Designing a minibinder against PilH

Our target is the bacterial twitching motility response regulator PilH: MAKVLVVDDSPTELHVLTQYLHSAGHQTLTASDGQEGLETAKSEKPDLILMDVVMPGLNGFQATRKISRDPETRHIPVVMITTKDQETDREWGLRQGARAYLVKPVTEDQLLGVVAEVLG

We start from this 66-residue minibinder: QPPLEEVDEAPKADPSKSHPVLYDGIEYRLLKIDDDIVYIFRLVEENGEPRNRYYKAPADEVLAQQ

Computed backbone of the complex, before any changes:
């Protein structure tokens, strides 16, 4: 049981990921953009963040960097879940501080497996 | 800030799949990471025509500016 923040500007994707997490007994919070995600991470202090990359305004690379540099949030693991599928995208995401990088579409088993591993 | 080193040939990578990064207050696009070197590019106008100019920099120096 963990509290998981899901950051994605797609309402459909928020719904799908939330349903997967609920099936495993996790609580969820949602944010519809990177800035809201950052603010929610600070205020709600989730155990894990699922971060989309392609969002208007503050994108997921930028949001992850800010989370990893902020003493209030840098302990929270971030898993990126995104359509950006090049190896350069993965490498850059990990260098921003992400603990893992998944390419959409993600199955329930893939998501729950990575969540369990990161929460360890 | 260390000056960017311009490269003469575009690295083999798809520019349409790049994403924005900042360097010295200017927005470039990240094209490729090779070892500890990043390749970035920026669209400029040259002789009235748009063209990409390509550069390389140490990855940690670009990362520090994010």
């Amino acid at each position: 049981m963990a509290k998981v923040l899901v950051v994605d500007d797609s309402p459909t994707e928020l719904h799908v990921l939330t349903q997967y997490l609920h099936s495993a007994g996790h609580q969820t919070l949602t944010a519809s953009d990177g800035q809201e995600g950052l603010e929610t991470a600070k205020s709600e202090k989730p155990d894990l963040i699922l971060m989309d990359v392609v969002m208007p305004g503050l994108n997921g690379f930028q949001a992850t960097r800010k989370i990893s540099r902020d003493p209030e949030t840098r302990h929270i693991p971030v898993v990126m879940i995104t359509t950006k599928d090049q190896e350069t995208d993965r490498e850059w995401g990990l260098r921003q501080g992400a603990r893992a990088y998944l390419v959409k579409p993600v199955t329930e088993d893939q998501l729950l497996g990575v969540v369990a591993e990161v929460l360890g | 800030q260390p000056p960017l080193e311009e490269v003469d040939e575009a690295p083999k990578a798809d520019p349409s799949k790049s994403h924005p990064v900042l360097y010295d207050g200017i927005e470039y696009r990240l094209l490729k990471i090779d070892d500890d070197i990043v390749y970035i590019f920026r669209l400029v106008e040259e002789n009235g025509e748009p063209r990409n100019r390509y550069y390389k920099a140490p990855a940690d120096e670009v990362l520090a500016q994010q």

All the structures and binding effects here are computed, and it would take experiments to confirm them.

We begin with V62W/A64E, which underperforms the starting design in silico. Both binder positions lie in a loop, where V62 grazes the target's W92 and A64 grazes its R65. A bigger ring near tryptophan and an acid near arginine sound reasonable, yet the mutant has no dependable binding arrangement, and we cannot say which replacement is responsible. The starting design remains our parent, the one we build on.

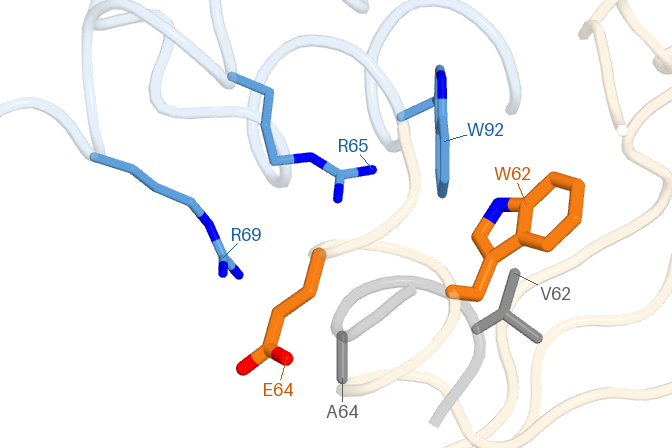
V62W/A64E with old side chains in gray, new ones in orange, and target residues R65, R69 and W92 in blue. These views use one predicted model apiece and draw its polar contacts as dashes; the description keeps to bonds found in a majority of the models.

Next comes H19M/L63E/Q65A, and the predicted effect is negative. In the parent, H19 on the first strand rests against the target's F61, K84 and W92. In the binder's loop, Q65 has no lasting contact, while L63 meets the target's R65, W92 and R95 and hydrogen-bonds to R65 through its backbone. The mutant cannot be placed reliably. Swapping that leucine for a charge may cost nonpolar contact, although the three replacements are not separated here.

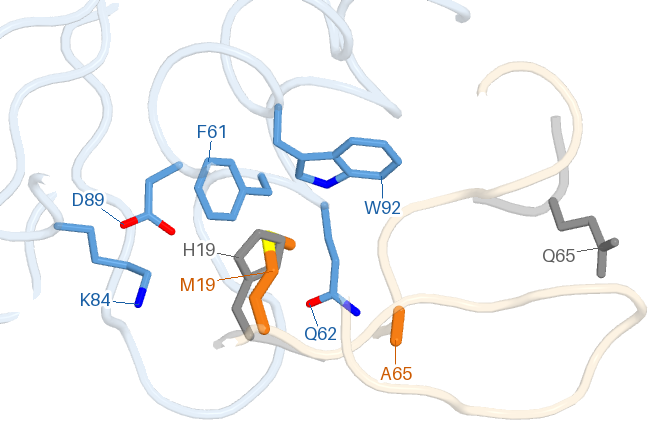
H19M and Q65A with target residues F61, Q62, K84, D89 and W92.

A64P on its own is predicted to impair binding. The binder's alanine only brushes the target's R65, and with proline no clear complex emerges. Proline restricts the backbone, perhaps in a way this version of the binder cannot accommodate. We keep the parent.

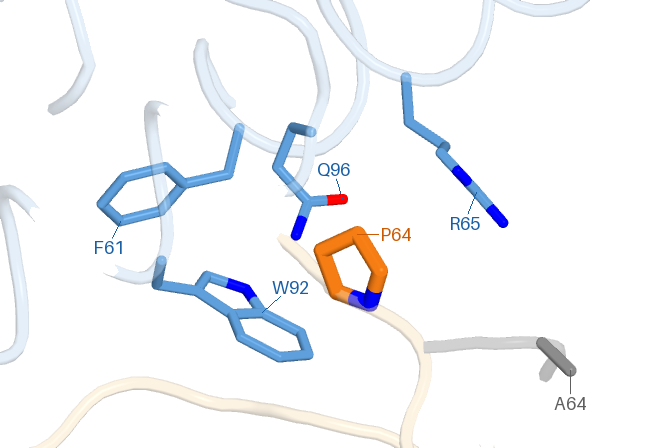
A64P overlaid on the parent's pose, with target residues F61, R65, W92 and Q96.

Now take H19M/A64P/Q65A, which outperforms the parent in silico. The binder shifts on the target. Its M19 keeps the histidine's contacts with target F61 and W92, and trades K84 for T88 and D89. Its P64 nestles among the target's F61, Q62, R65, W92 and Q96, and its A65 makes a backbone hydrogen bond to target N59. Elsewhere, binder residues A59, V62 and Q66 settle against target R95, W92 and G57, respectively. In exchange, binder K17 loses its backbone hydrogen bond to target K84, and binder L63 loses its bond to R65 and its contact with W92.

Flexible methionine and a compact proline ring plausibly suit this aromatic surface. But notice that each replacement has already appeared in a mutant that underperforms, so the benefit seems to depend on the combination. We carry all three forward.

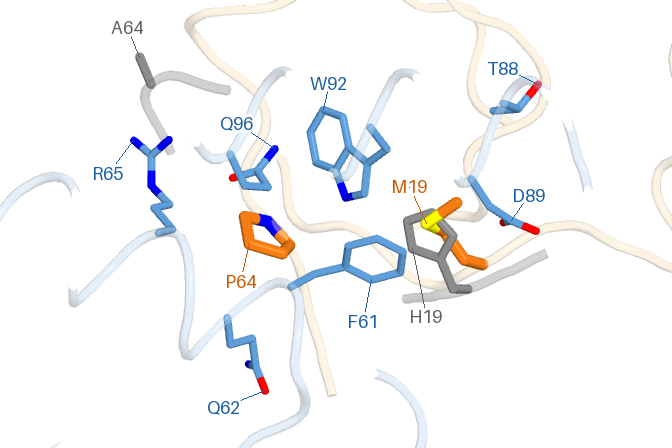
H19M and A64P with target residues F61, Q62, R65, T88, D89, W92 and Q96.

On this new parent, M19Y/A65T is predicted to diminish binding sharply. The binder's M19 lies against target F61, T88, D89 and W92, and its A65 bonds to target N59. The mutant finds no convincing fit. A rigid tyrosine may be too bulky for the methionine's place, or branched threonine may disturb the loop.

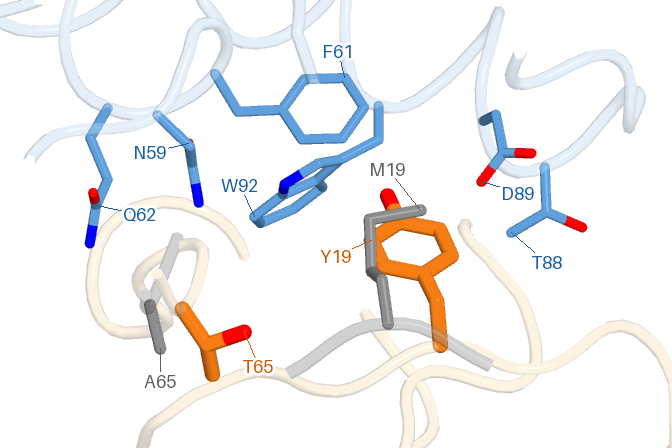
M19Y/A65T with target residues N59, F61, Q62, T88, D89 and W92.

For D35W/P64Y, the predicted effect is strongly negative. The binder's loop residue D35 makes a backbone hydrogen bond to target R95, and its P64 sits against the patch around target F61 and W92. Large aromatic side chains could upset either site, but without a trustworthy model of the complex we cannot divide the blame.

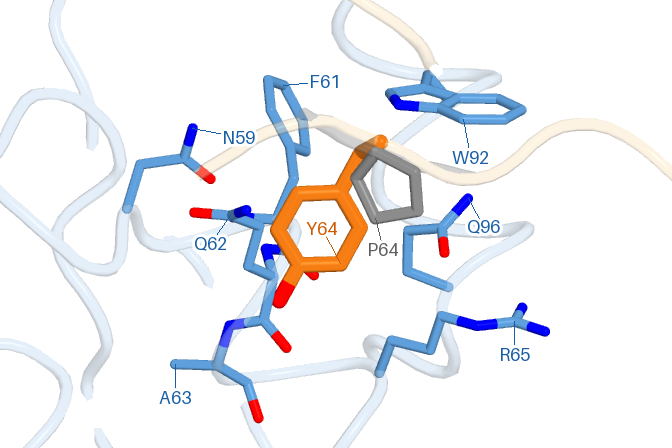
P64Y overlaid on the parent's pose, with target residues including F61, R65 and W92.

The single replacement L63K is predicted to be highly deleterious. The parent's leucine leans on the target's R65, and the lysine mutant has no well-defined bound position. A likely reason is that leucine can lie along the arginine's hydrocarbon stretch, whereas lysine brings one positive charge up to another.

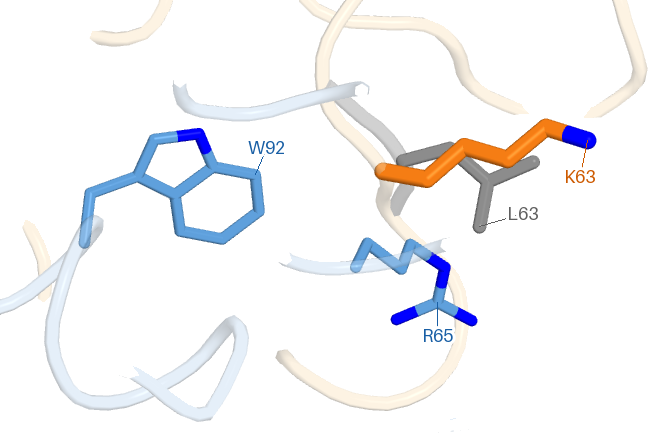
L63K overlaid on the parent's pose, beside target R65 and W92.

With P64A we restore the original alanine, and the mutant underperforms by a wide margin in silico. The proline's contacts, from target F61 across to Q96, give way to an uncertain placement. This isolates the proline: with M19 and A65 present in the binder, it matters greatly, presumably because its ring both fills space and holds the loop in shape.

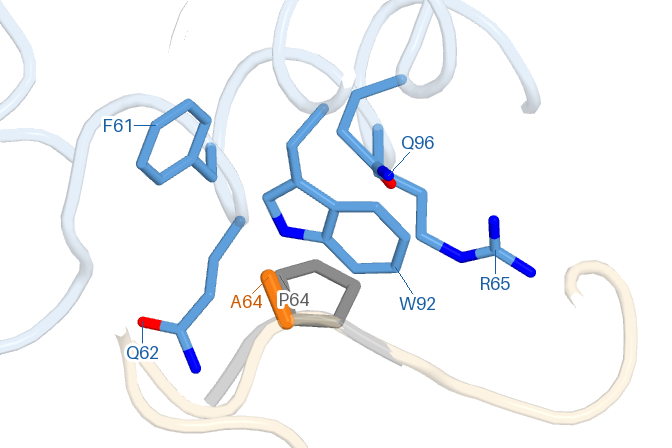
P64A overlaid on the parent's pose, with target residues F61, Q62, R65, W92 and Q96.

M19P/P64A is predicted to impair binding severely. Both parent residues touch the target's F61 and W92, and no credible interface remains once they are replaced. P64A alone could account for this, though proline at 19 may also disrupt the strand, since it lacks a backbone amide hydrogen.

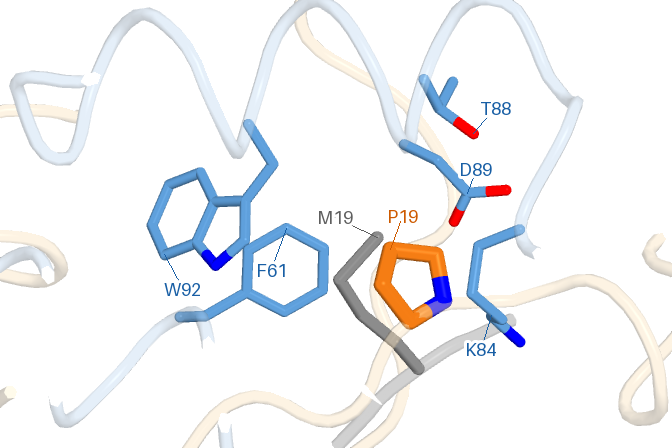
M19P with target residues F61, K84, T88, D89 and W92.

Moving to the second strand, L31K has a large negative predicted effect. The binder's L31 only skims target T88, so its contacts do not explain why the mutant cannot be positioned with any certainty. The leucine might instead support the binder's own fold. The parent stays as it is.

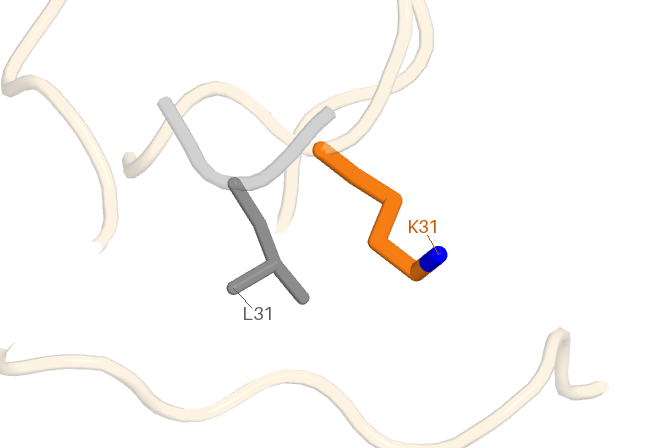
L31K, with no target residue near enough to be drawn.

On the same strand, I26R is predicted to improve binding. Neither isoleucine nor arginine makes a persistent contact with the target, so the interface offers no direct explanation. Arginine may simply suit this part of the binder better. R26 joins the parent.

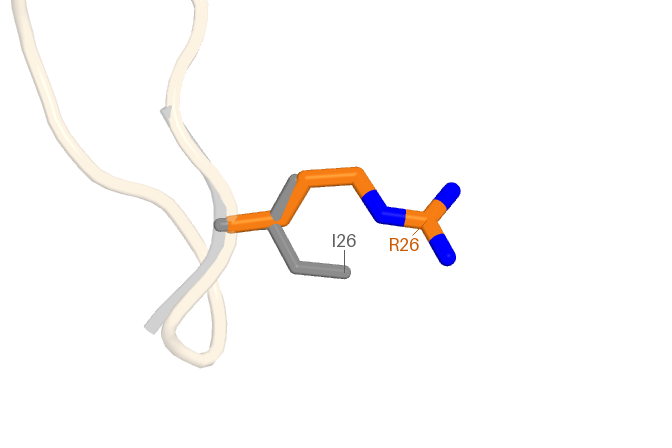
I26R, with no target residue close enough to appear.

V38L, on the third strand, is predicted to boost binding. The valine has no stable contact with PilH, but leucine, longer by one carbon, reaches the target's W92. Meanwhile, binder A59 loses its contact with target R95. Extra nonpolar cover for the tryptophan appears to outweigh that loss, and we keep L38.

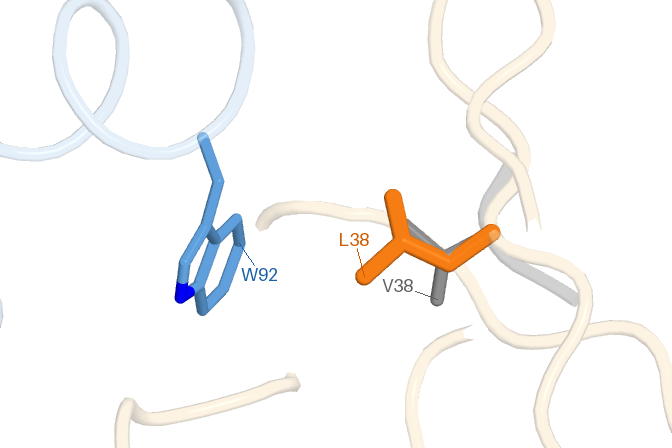
V38L beside the target's W92.

Now we see P64Y by itself, and it is predicted to be strongly deleterious. Where the binder's proline fits against target F61, Q62, R65, W92 and Q96, tyrosine yields no reliable complex. With both smaller alanine and larger tyrosine faring badly, proline's particular shape and backbone constraint look like the important features.

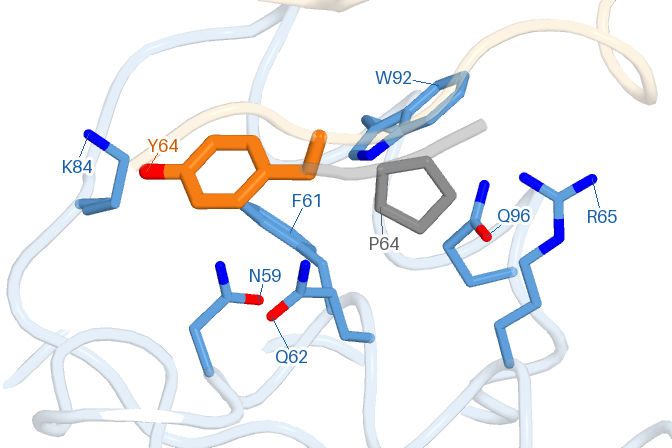
P64Y with target residues including F61, Q62, R65, W92 and Q96.

K17N/I33V/P64A greatly underperforms the parent in silico. The binder's loop residue K17 touches target Q86, and its I33, on the second strand, lies against target T88, E91 and W92. All three side chains shrink, and the bound arrangement becomes unclear. Because P64A is so damaging alone in an earlier parent, we learn little about the other two.

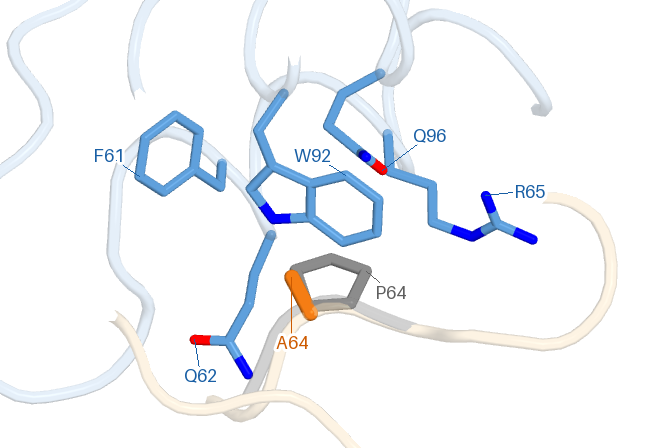
P64A overlaid on the parent's pose, among target residues F61, Q62, R65, W92 and Q96.

The pair K17T/P64Y is predicted to diminish binding markedly. It alters the binder's contact with target Q86 along with the proline site, and the resulting model is too uncertain to read. Tyrosine at 64 is enough to cause such a drop, so threonine at 17 remains an open question.

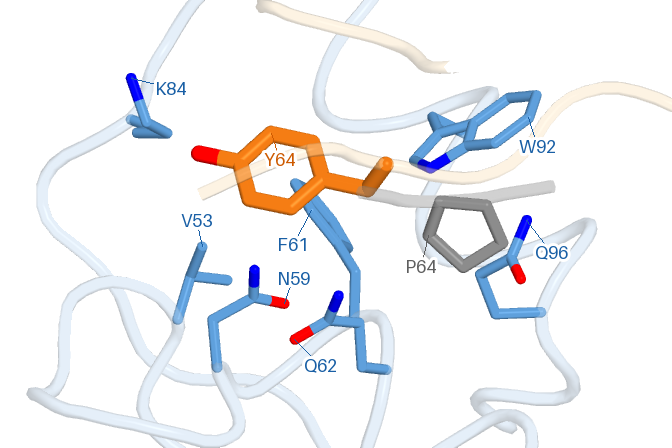
P64Y with target residues including N59, F61, Q62, K84 and W92.

For D34R/L63I, the predicted effect is positive. Binder position 34, on the second strand, has no consistent target contact as either aspartate or arginine. At 63, isoleucine rests on the target's R65 just as leucine does. The contacts therefore do not reveal the source of the gain, which could be the changed charge, the changed branching or both. Both replacements go into the parent.

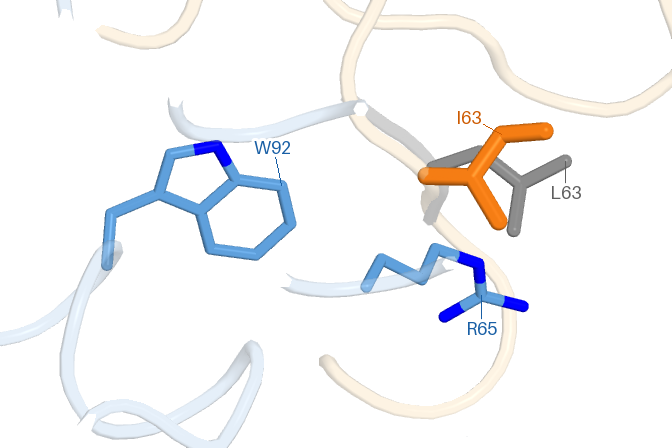
L63I beside target residues R65 and W92.

K17R/L30K/I63V is predicted to impair binding substantially. In the parent, K17 meets target Q86, L30 on the second strand covers target T88 and W92, and I63 meets target R65. The mutant has no settled place on PilH. Putting a charge at the nonpolar L30 contact is a natural suspect, but the bulkier arginine and shorter valine may contribute.

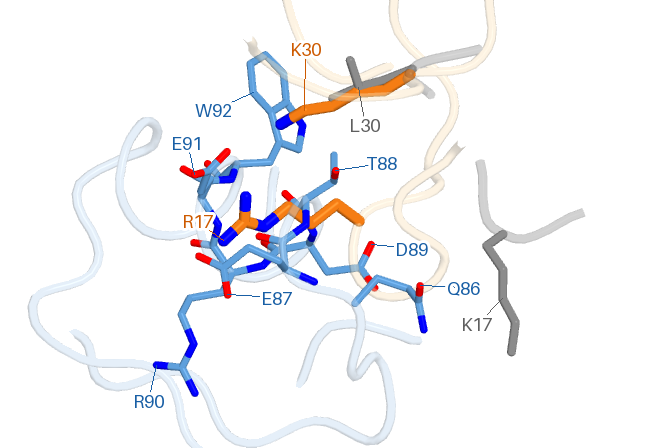
K17R and L30K overlaid on the parent's pose, with target residues Q86 through W92.

With L38Q/I63L/P64A, the predicted effect is heavily negative. Polar glutamine replaces the binder leucine that touches target W92, position 63 returns to leucine beside target R65, and the proline is removed. No dependable complex results. Losing the proline is probably sufficient, so the cost of the other replacements is unknown, and we retain the parent.

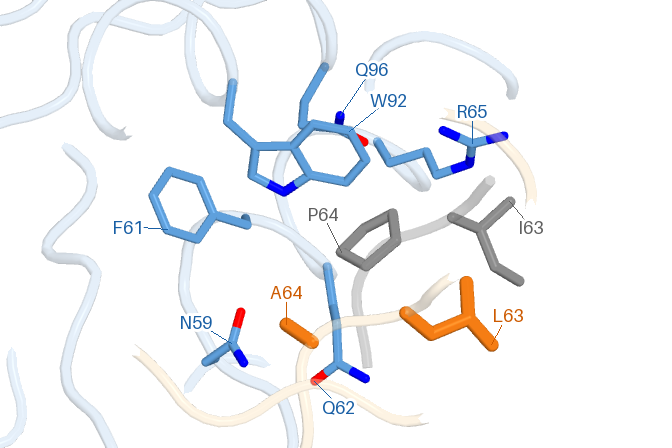
P64A and I63L with target residues N59, F61, Q62, R65, W92 and Q96.

The best design overall thus carries H19M/I26R/D34R/V38L/L63I/A64P/Q65A. It far outperforms the starting design in silico, and its interface is predicted with confidence.

Here is its sequence: QPPLEEVDEAPKADPSKSMPVLYDGREYRLLKIRDDILYIFRLVEENGEPRNRYYKAPADEVIPAQ

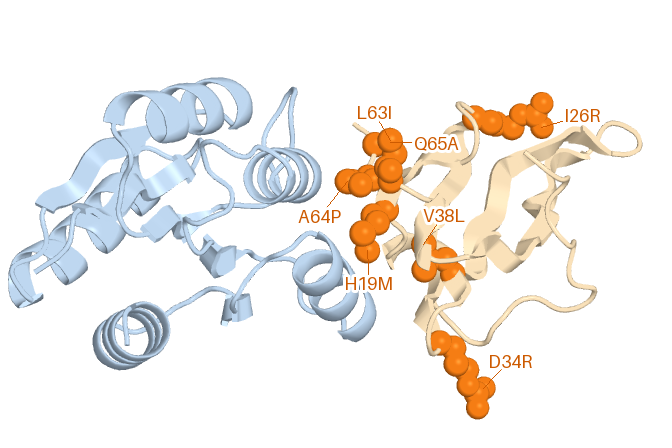
The final complex, with the target in pale blue, the binder in pale orange, and side chains that differ from the start as orange spheres.

So what does PilH want from a binder? The predictions favor a nonpolar surround for its helical residues W92 and F61. The binder's M19, V21, L30, I33 and L38 on the strands, together with V62 and P64 in the loop, all touch W92, and M19 and P64 also reach F61. Leucine is preferred to valine at 38. Proline is strongly preferred to alanine or tyrosine at 64, although that preference is seen only in designs that also carry M19 and A65.

Around this center, the favored designs lay leucine or isoleucine at binder position 63 against the target's R65. They also keep a polar rim. The target's R95 forms a salt bridge with the binder's acidic D36 and a hydrogen bond with the backbone of D35, while binder A65 and Q66 hydrogen-bond to target N59 and G57, and binder K17 rests on target Q86. Away from the contacts, arginine is favored at 26, and at 34 when paired with I63.

The predictions argue against lysine at binder positions 63 or 31, and against removing the proline once the interface has formed around it. More tentatively, since the evidence comes from combined replacements, they discourage tyrosine or proline at 19 and charged or polar side chains at 30 and 38, where the binder covers the target's W92.